Designing a minibinder against ribonuclease P protein

The target was the ribonuclease P protein component from Alloalcanivorax.

Target sequence: MVHRSALPDSPSLSFTRDQRLLGGDQFRAVFDAPDFRVSDRYILILARRNNLPQARLGLVVGRRRARRAVDRGAIKRRAREQFRLRQHALAGLDLIVLLRAPCPPDGGRSATPLLASLLDKLLAKRQQD

Starting binder: EEYDLEPDPSVIKLVIKYLKFMKEVFKENGIEVDEKEFKKMMKSVKKGNFTAKKIKSPRSGFILLKVRIPGAKTMIINLTLLKEVLDFEEE

Structure prediction before any mutation:
């Protein structure tokens, strides 16, 4: 019996390829020419309107802000989770979530409320436009 | 308004930092990097072989740098955001 999970086009996808910011030109556009910016001490979120029916996400965590691989992985996982929960409200935006200060010492646990707060602020700014 | 910047050591350093930052970010996100093209651009930038124009965006207040390296697409670099990101880098 052939295992479909061994060969599916999207075997890893609780976070689909359509939701990833995979183009260099598009990534530079979001970073260098964002339409929206929200931030706190630890996290910066940049967003730029796309002309797509979905939202896309890019991540910038880097070793200098989170030295341990487990911390980087945890922060990325939490960012993807908070993005997915809001994916329909975020439709039409390309986002970059960037860690701008050293990771909190809780392995990224406090990142969830920060990410949630910032994404909600971003959505509020978008509605005012 | 735009105005020309000479590619002095400080401008060269900023463009180098941007190129290195973007390369690392692309790799982190699974975006393909043409290493041969990257090396060519870095070589030109280190020699000051590029043009740059500084632009202040009236709507956003962003300070932008319009950079042209021979053989490459024109780049718009957001200096305001780049500085914000790099100022939080550890020494």

All structures and effects described here were computed predictions, and none was measured in a laboratory.

In round 1, swapping in E28N+F88L gave a binder predicted to bind about as well as the starting design, which remained the incumbent. E28, in the binder's first helix, had formed a salt bridge with target K76 and hydrogen bonds to the backbone of V61 and G62. Loop residue F88 had rested against target R100. Neither smaller replacement kept a steady contact, and the contacts do not explain why this cost so little.

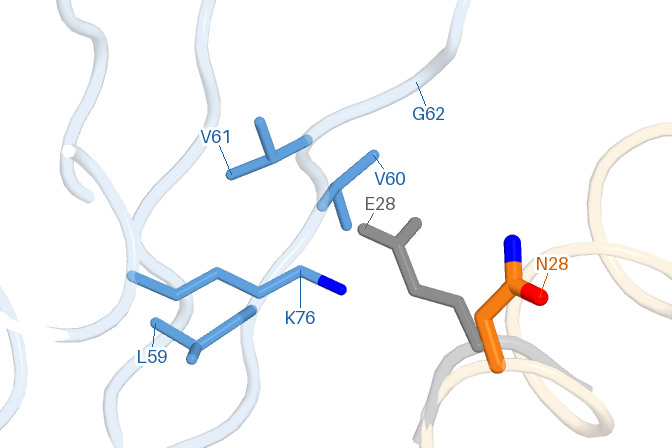
E28N beside target V60, V61, G62 and K76, with the old side chain gray, the new one orange and target residues blue. In every panel, a dashed line is a polar contact in that particular model; the discussion ignores those that don't recur across predictions.

In round 2, the predicted affinity of F26Q+E84D came out far behind the incumbent's. F26, in the first helix, had lain against target G24, F27 and R28, whereas glutamine reached only G24. In the third helix, D84 kept the salt bridge to target R37 and added one to R100. The lost aromatic packing was a plausible cause, though the changes were not tested separately.

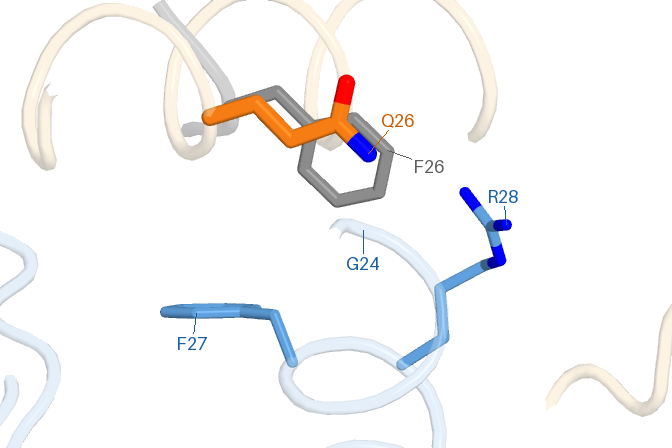
F26Q with target G24, F27 and R28.

In round 3, the computed effect of F26Y+N78R was much weaker binding. Tyrosine hydrogen-bonded to target R28 but no longer packed against F27. N78, in the binder's fourth strand, had been hydrogen-bonded to target D32, including to its backbone, while arginine only grazed that residue. An opposite charge was apparently no substitute for the fit of a short polar side chain, although either change could have done the damage.

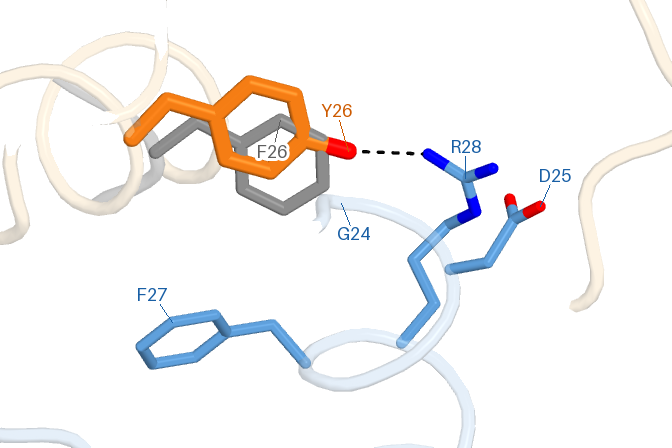
F26Y with target G24, D25, F27 and R28.

Round 4 swapped in F62Q+E89F and produced a weaker predicted binder. F62, in the third strand, gave up most of its contact with target P34. Loop residue E89 had lain against target R64 and R65, and phenylalanine made only a backbone hydrogen bond to R64. Removing an acid beside arginines may have been unfavorable, and binder N78 also lost its backbone bond to target D32.

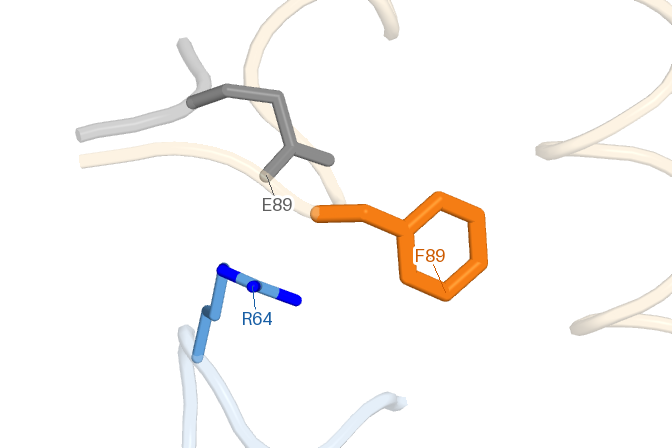
E89F near target R64, with the old binder laid onto the new pose.

In round 5, the modelled affinity of S57D+M75Q+D87P came out ahead, and this variant became the incumbent. None of the original residues had touched the target steadily. D57, in the second strand, still did not, Q75 in the fourth strand brushed target R28, and loop residue P87 settled against target R64. Proline may have stiffened the loop, and binder I76 gained contact with target D32, but no single change could be credited.

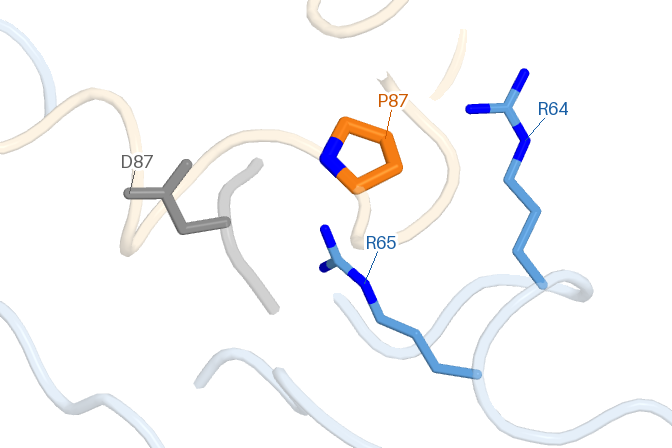
D87P near target R64 and R65, with the old binder laid onto the new pose.

In round 6, the expected effect of M22I+F88W+E89D was a large loss of binding. Position 22, in the first helix, touched target F31 both before and after. W88 gained a hydrogen bond to the backbone of target R100, where F88 had no steady contact in this incumbent. The clearest loss was the salt bridge from E89 to target R64, which the shorter aspartate perhaps could not reach.

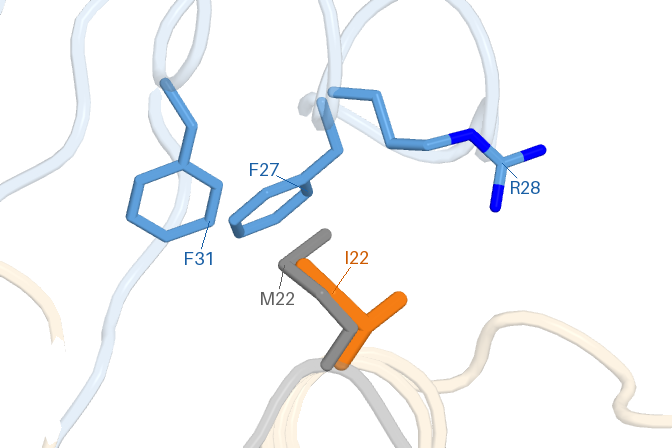
M22I with target F27, R28 and F31.

Swapping in E28I+P87Y in round 7 left a far weaker predicted binder. Isoleucine could not reproduce the glutamate's salt bridge to target K76 or its hydrogen bonds to the target backbone. Tyrosine at 87 leaned on target R65 instead of R64. Since round 1 had tolerated losing the E28 bonds, a poor fit for branched isoleucine or the removal of proline seemed a better explanation than those bonds alone.

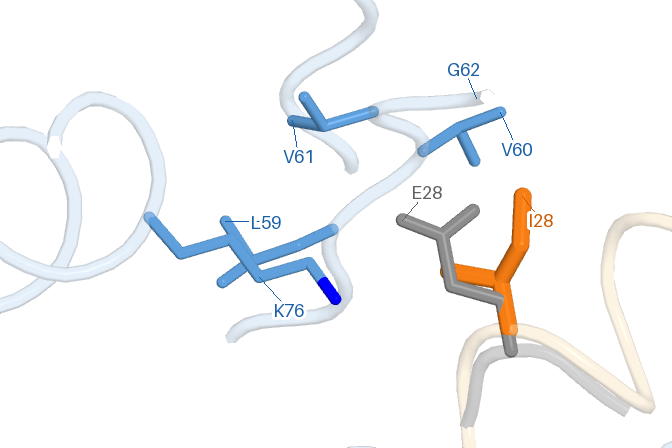
E28I with target L59, V60, V61, G62 and K76.

In round 8, the predicted affinity of E28Y+I76K fell well short of the incumbent's. Y28 packed against target V61 and bonded to its backbone, but lost the links to G62 and K76. In the binder's fourth strand, lysine at 76 made only glancing contact with target D32, against which isoleucine had packed. Both changes made the binder more positive, which may have suited this arginine-rich target poorly.

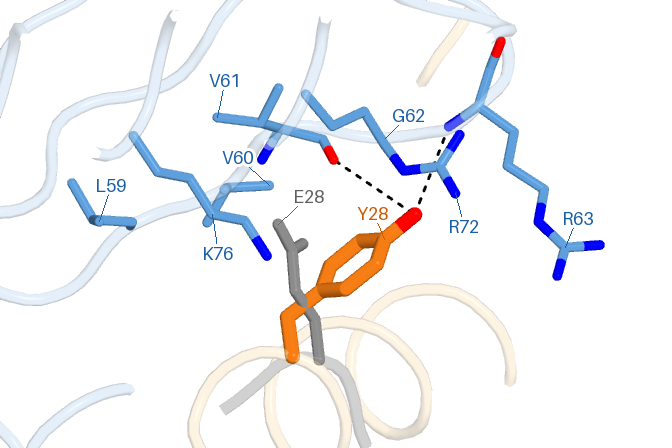
E28Y with target V60, V61, G62 and K76.

In round 9, the modelled effect of F21Y+F26Y was much weaker binding. F21, in the first helix, had packed against target F31 and V60, whereas tyrosine merely skimmed V60. A hydroxyl was probably unwelcome on that hydrophobic surface. Y26 again hydrogen-bonded to target R28, this time touching F27 but losing its packing on G24 and R28.

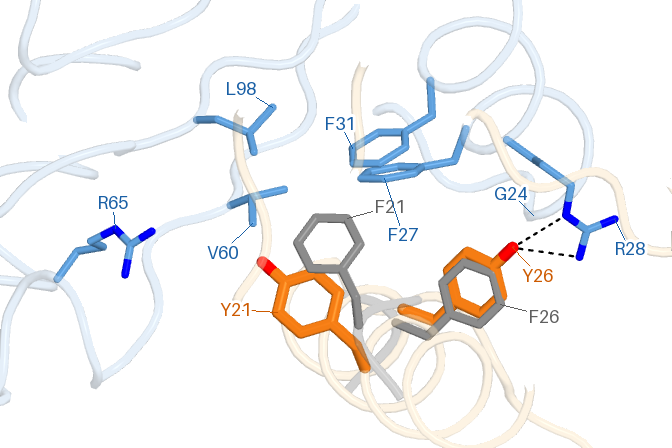
F21Y and F26Y with target G24, F27, R28, F31 and V60.

Round 10 swapped in V25A+F62D and yielded a stronger predicted binder, the new incumbent. In the first helix, alanine kept valine's contact with target F27 but released V60. D62 traded packing on target A33 and P34 for a salt bridge to R37, while binder E84 lost its own bridge to that arginine. Binder Y18 gained contact with target F31 and D32. Better charge pairing, a better seated helix or both could have accounted for the gain.

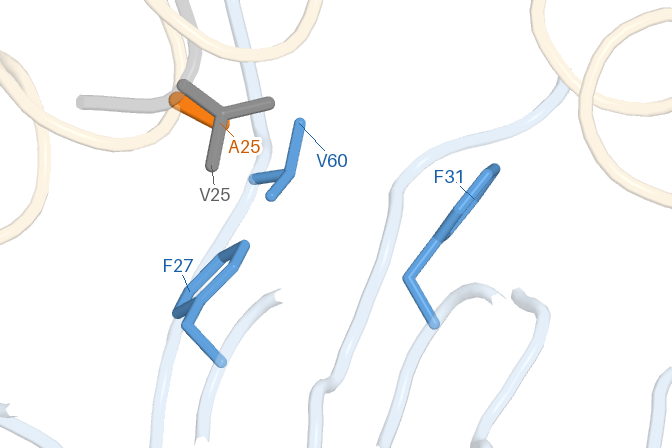
V25A with target F27, F31 and V60.

In round 11, the computed affinity of N78T+F88Y came out far behind. Threonine retained a hydrogen bond to the backbone of target D32, but lost the packing and the bond from its own backbone. Y88 shifted from target R65 to R64, where it added a backbone hydrogen bond. As in round 3, a loosened hold on D32 accompanied the decline, suggesting that asparagine fitted this site particularly well.

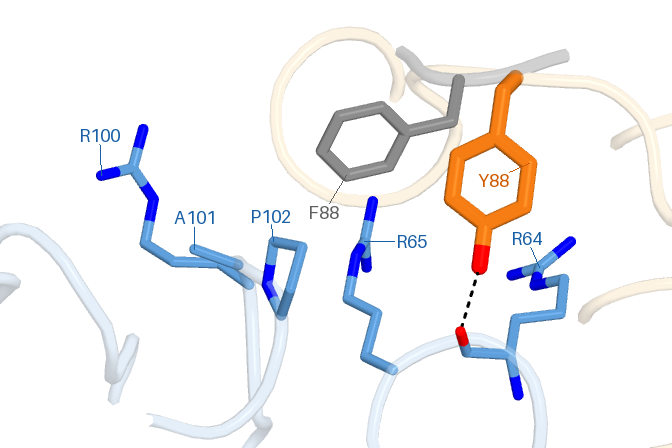
F88Y with target R64, R65 and R100.

In round 12, the predicted effect of A25V+I55V was weaker binding. Restoring valine at 25 recovered the contact with target V60, but binder Y18 lost its hold on target F31 and D32. Position 55, in the second strand, had no steady target contact with either residue. This supported a preference for alanine at 25, although I55V might have affected the binder's own fold.

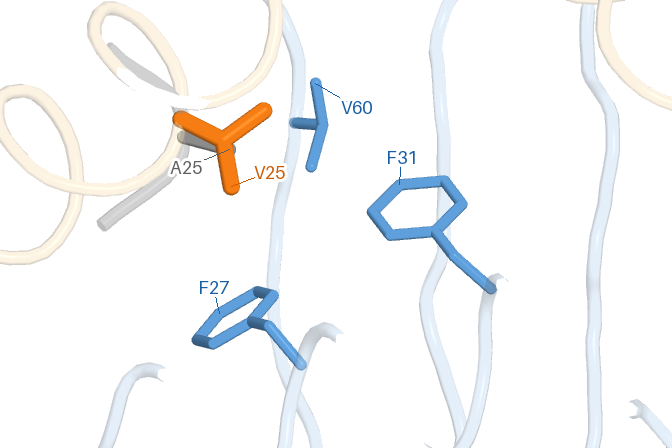
A25V with target F27, F31 and V60.

Swapping in I77T+F88K in round 13 gave a binder expected to be weaker. In the fourth strand, threonine formed a hydrogen bond with target D32, which isoleucine had only brushed, while binder Y18 lost its bond to the same residue. F88 had rested on target R65, and lysine found no steady partner, possibly because nearby arginines repelled it.

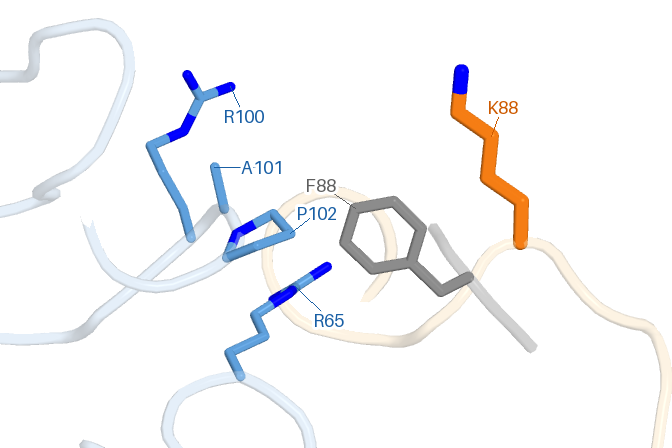
F88K with target R65, R100 and A101.

In round 14, the modelled affinity of M22E+F26Y+V85L trailed the incumbent's by a wide margin. M22 had spanned target F27, R28 and F31, and glutamate exchanged that packing for a salt bridge to R28. Y26 bonded to the backbone of target G24 but left R28. In the third helix, leucine at 85 added target L44 and L98 to valine's contact with F31. Placing a charge beside the target's aromatic rings may have outweighed these additions.

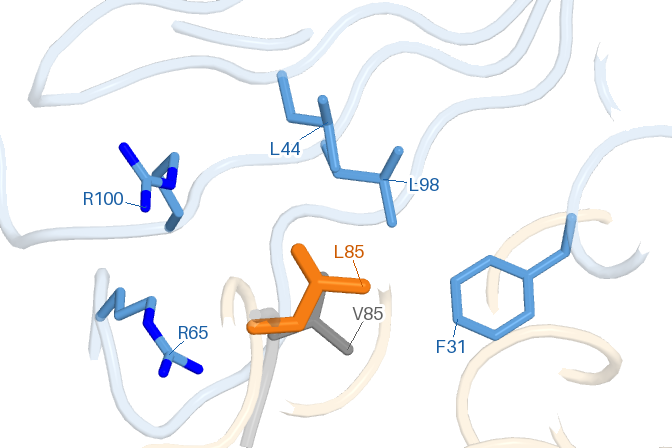
V85L with target F31, L44, R65 and L98.

In round 15, the computed effect of N29F+L82E was a steep drop in binding. N29, in the first helix, had hydrogen-bonded to the backbone of target L59. Phenylalanine touched target L21, F27 and G58 but could not supply that bond, plausibly leaving a backbone group without a partner. In the third helix, E82 lost leucine's slight contact with target F31 and brought a charge near that hydrophobic patch.

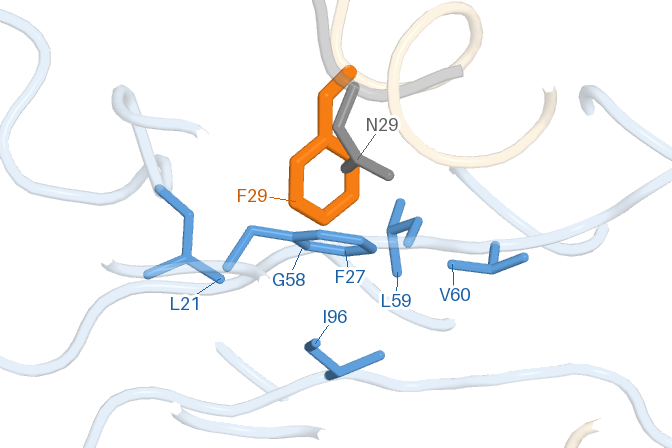
N29F with target L21, F27, G58 and L59.

Round 16 swapped in A25F+E84D+V85W, and the predicted binder was far weaker. F25 reached beyond target F27 to F31 and V60, and D84 formed a salt bridge with target R100. W85 touched target F31 and L98 but lost the backbone bond to R65. Meanwhile, binder Y18 and M22 lost some packing, suggesting that the large rings had crowded the interface.

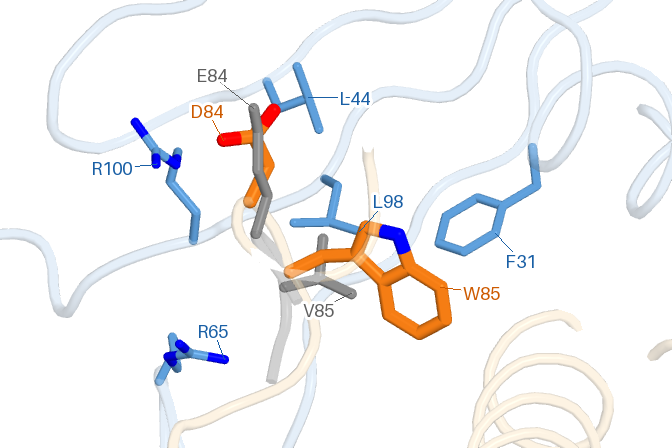
V85W and E84D with target F31, L44, R65, L98 and R100.

In round 17, the expected affinity of N29I+I76N+N78Y came out far below the incumbent's. I29 kept contact with target F27 but lost G58 and the backbone bond to L59. N76 moved against target D32, while Y78 lost the hydrogen bonds there and only skirted the surface. The simplest reading was that larger side chains could not replace the backbone recognition provided by the original asparagines.

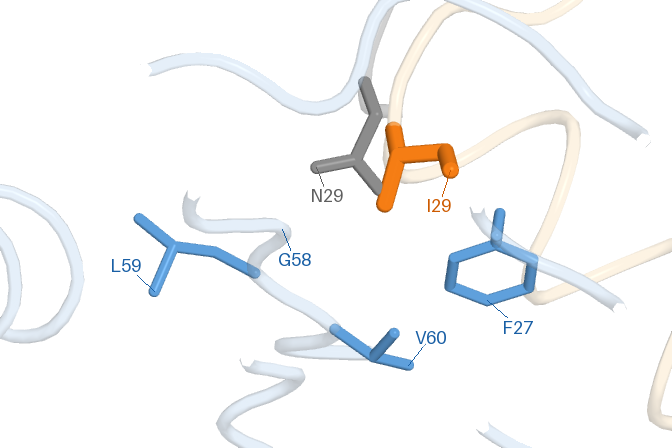
N29I with target F27, G58, L59 and V60.

In round 18, the predicted effect of I77M+V85A was stronger binding, and the variant became the incumbent. Methionine, like isoleucine, only grazed target D32. A85 lost the backbone bond to target R65 but kept F31 and gained L98, which binder F21 now also touched. Binder E84 added a backbone bond to target R100. The smaller residue may have let the third helix settle closer, though a contribution from I77M could not be excluded.

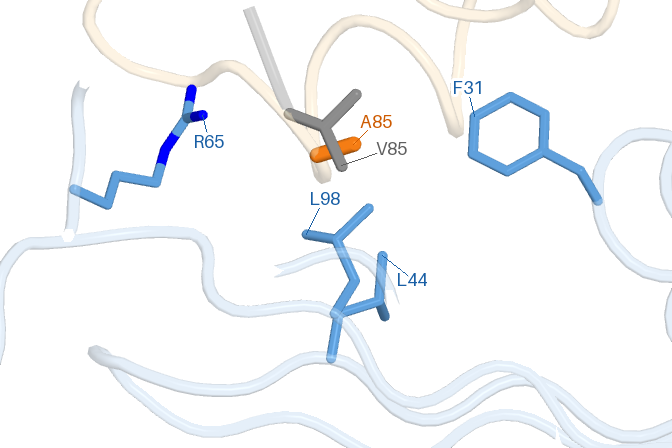
V85A with target F31, L44, R65 and L98.

The best design carried V25A+S57D+F62D+M75Q+I77M+V85A+D87P. It had a confidently modelled interface and was predicted to bind far better than the starting design.

Final binder: EEYDLEPDPSVIKLVIKYLKFMKEAFKENGIEVDEKEFKKMMKSVKKGNFTAKKIKDPRSGDILLKVRIPGAKTQIMNLTLLKEALPFEEE

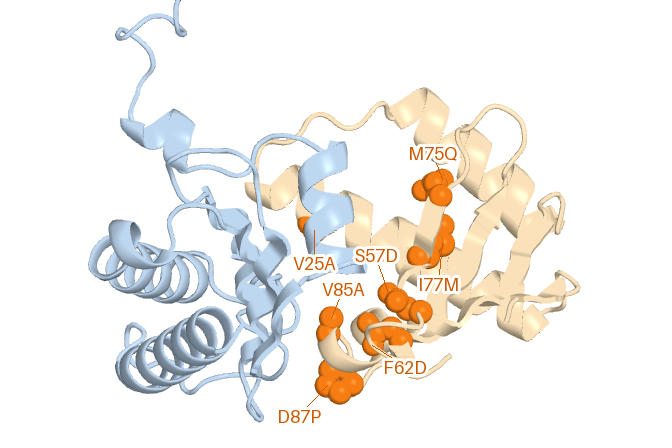
The final complex, with the target pale blue, the binder pale orange and side chains that differ from the start shown as orange spheres.

Because every round combined changes, preferences at single positions remained inferences. The predictions favored a hydrophobic core of binder F21, M22, F26, I31 and L81 over the target surface around F27 and F31, with alanines at 25 and 85 leaving room for a close fit. They favored asparagines at 29 and 78 to bond with the backbone of target L59 and D32, with Y18 also engaging D32. Around this core they favored acids facing basic target residues, namely D62 with R37, E84 with R100, E89 with R64 and the apparently less essential E28 with K76, along with proline at 87. They argued against polar replacements at 21, 22 and 26, even tyrosine for phenylalanine, against bulk at 25, 28 and 85, against replacing either asparagine, and against adding positive charge.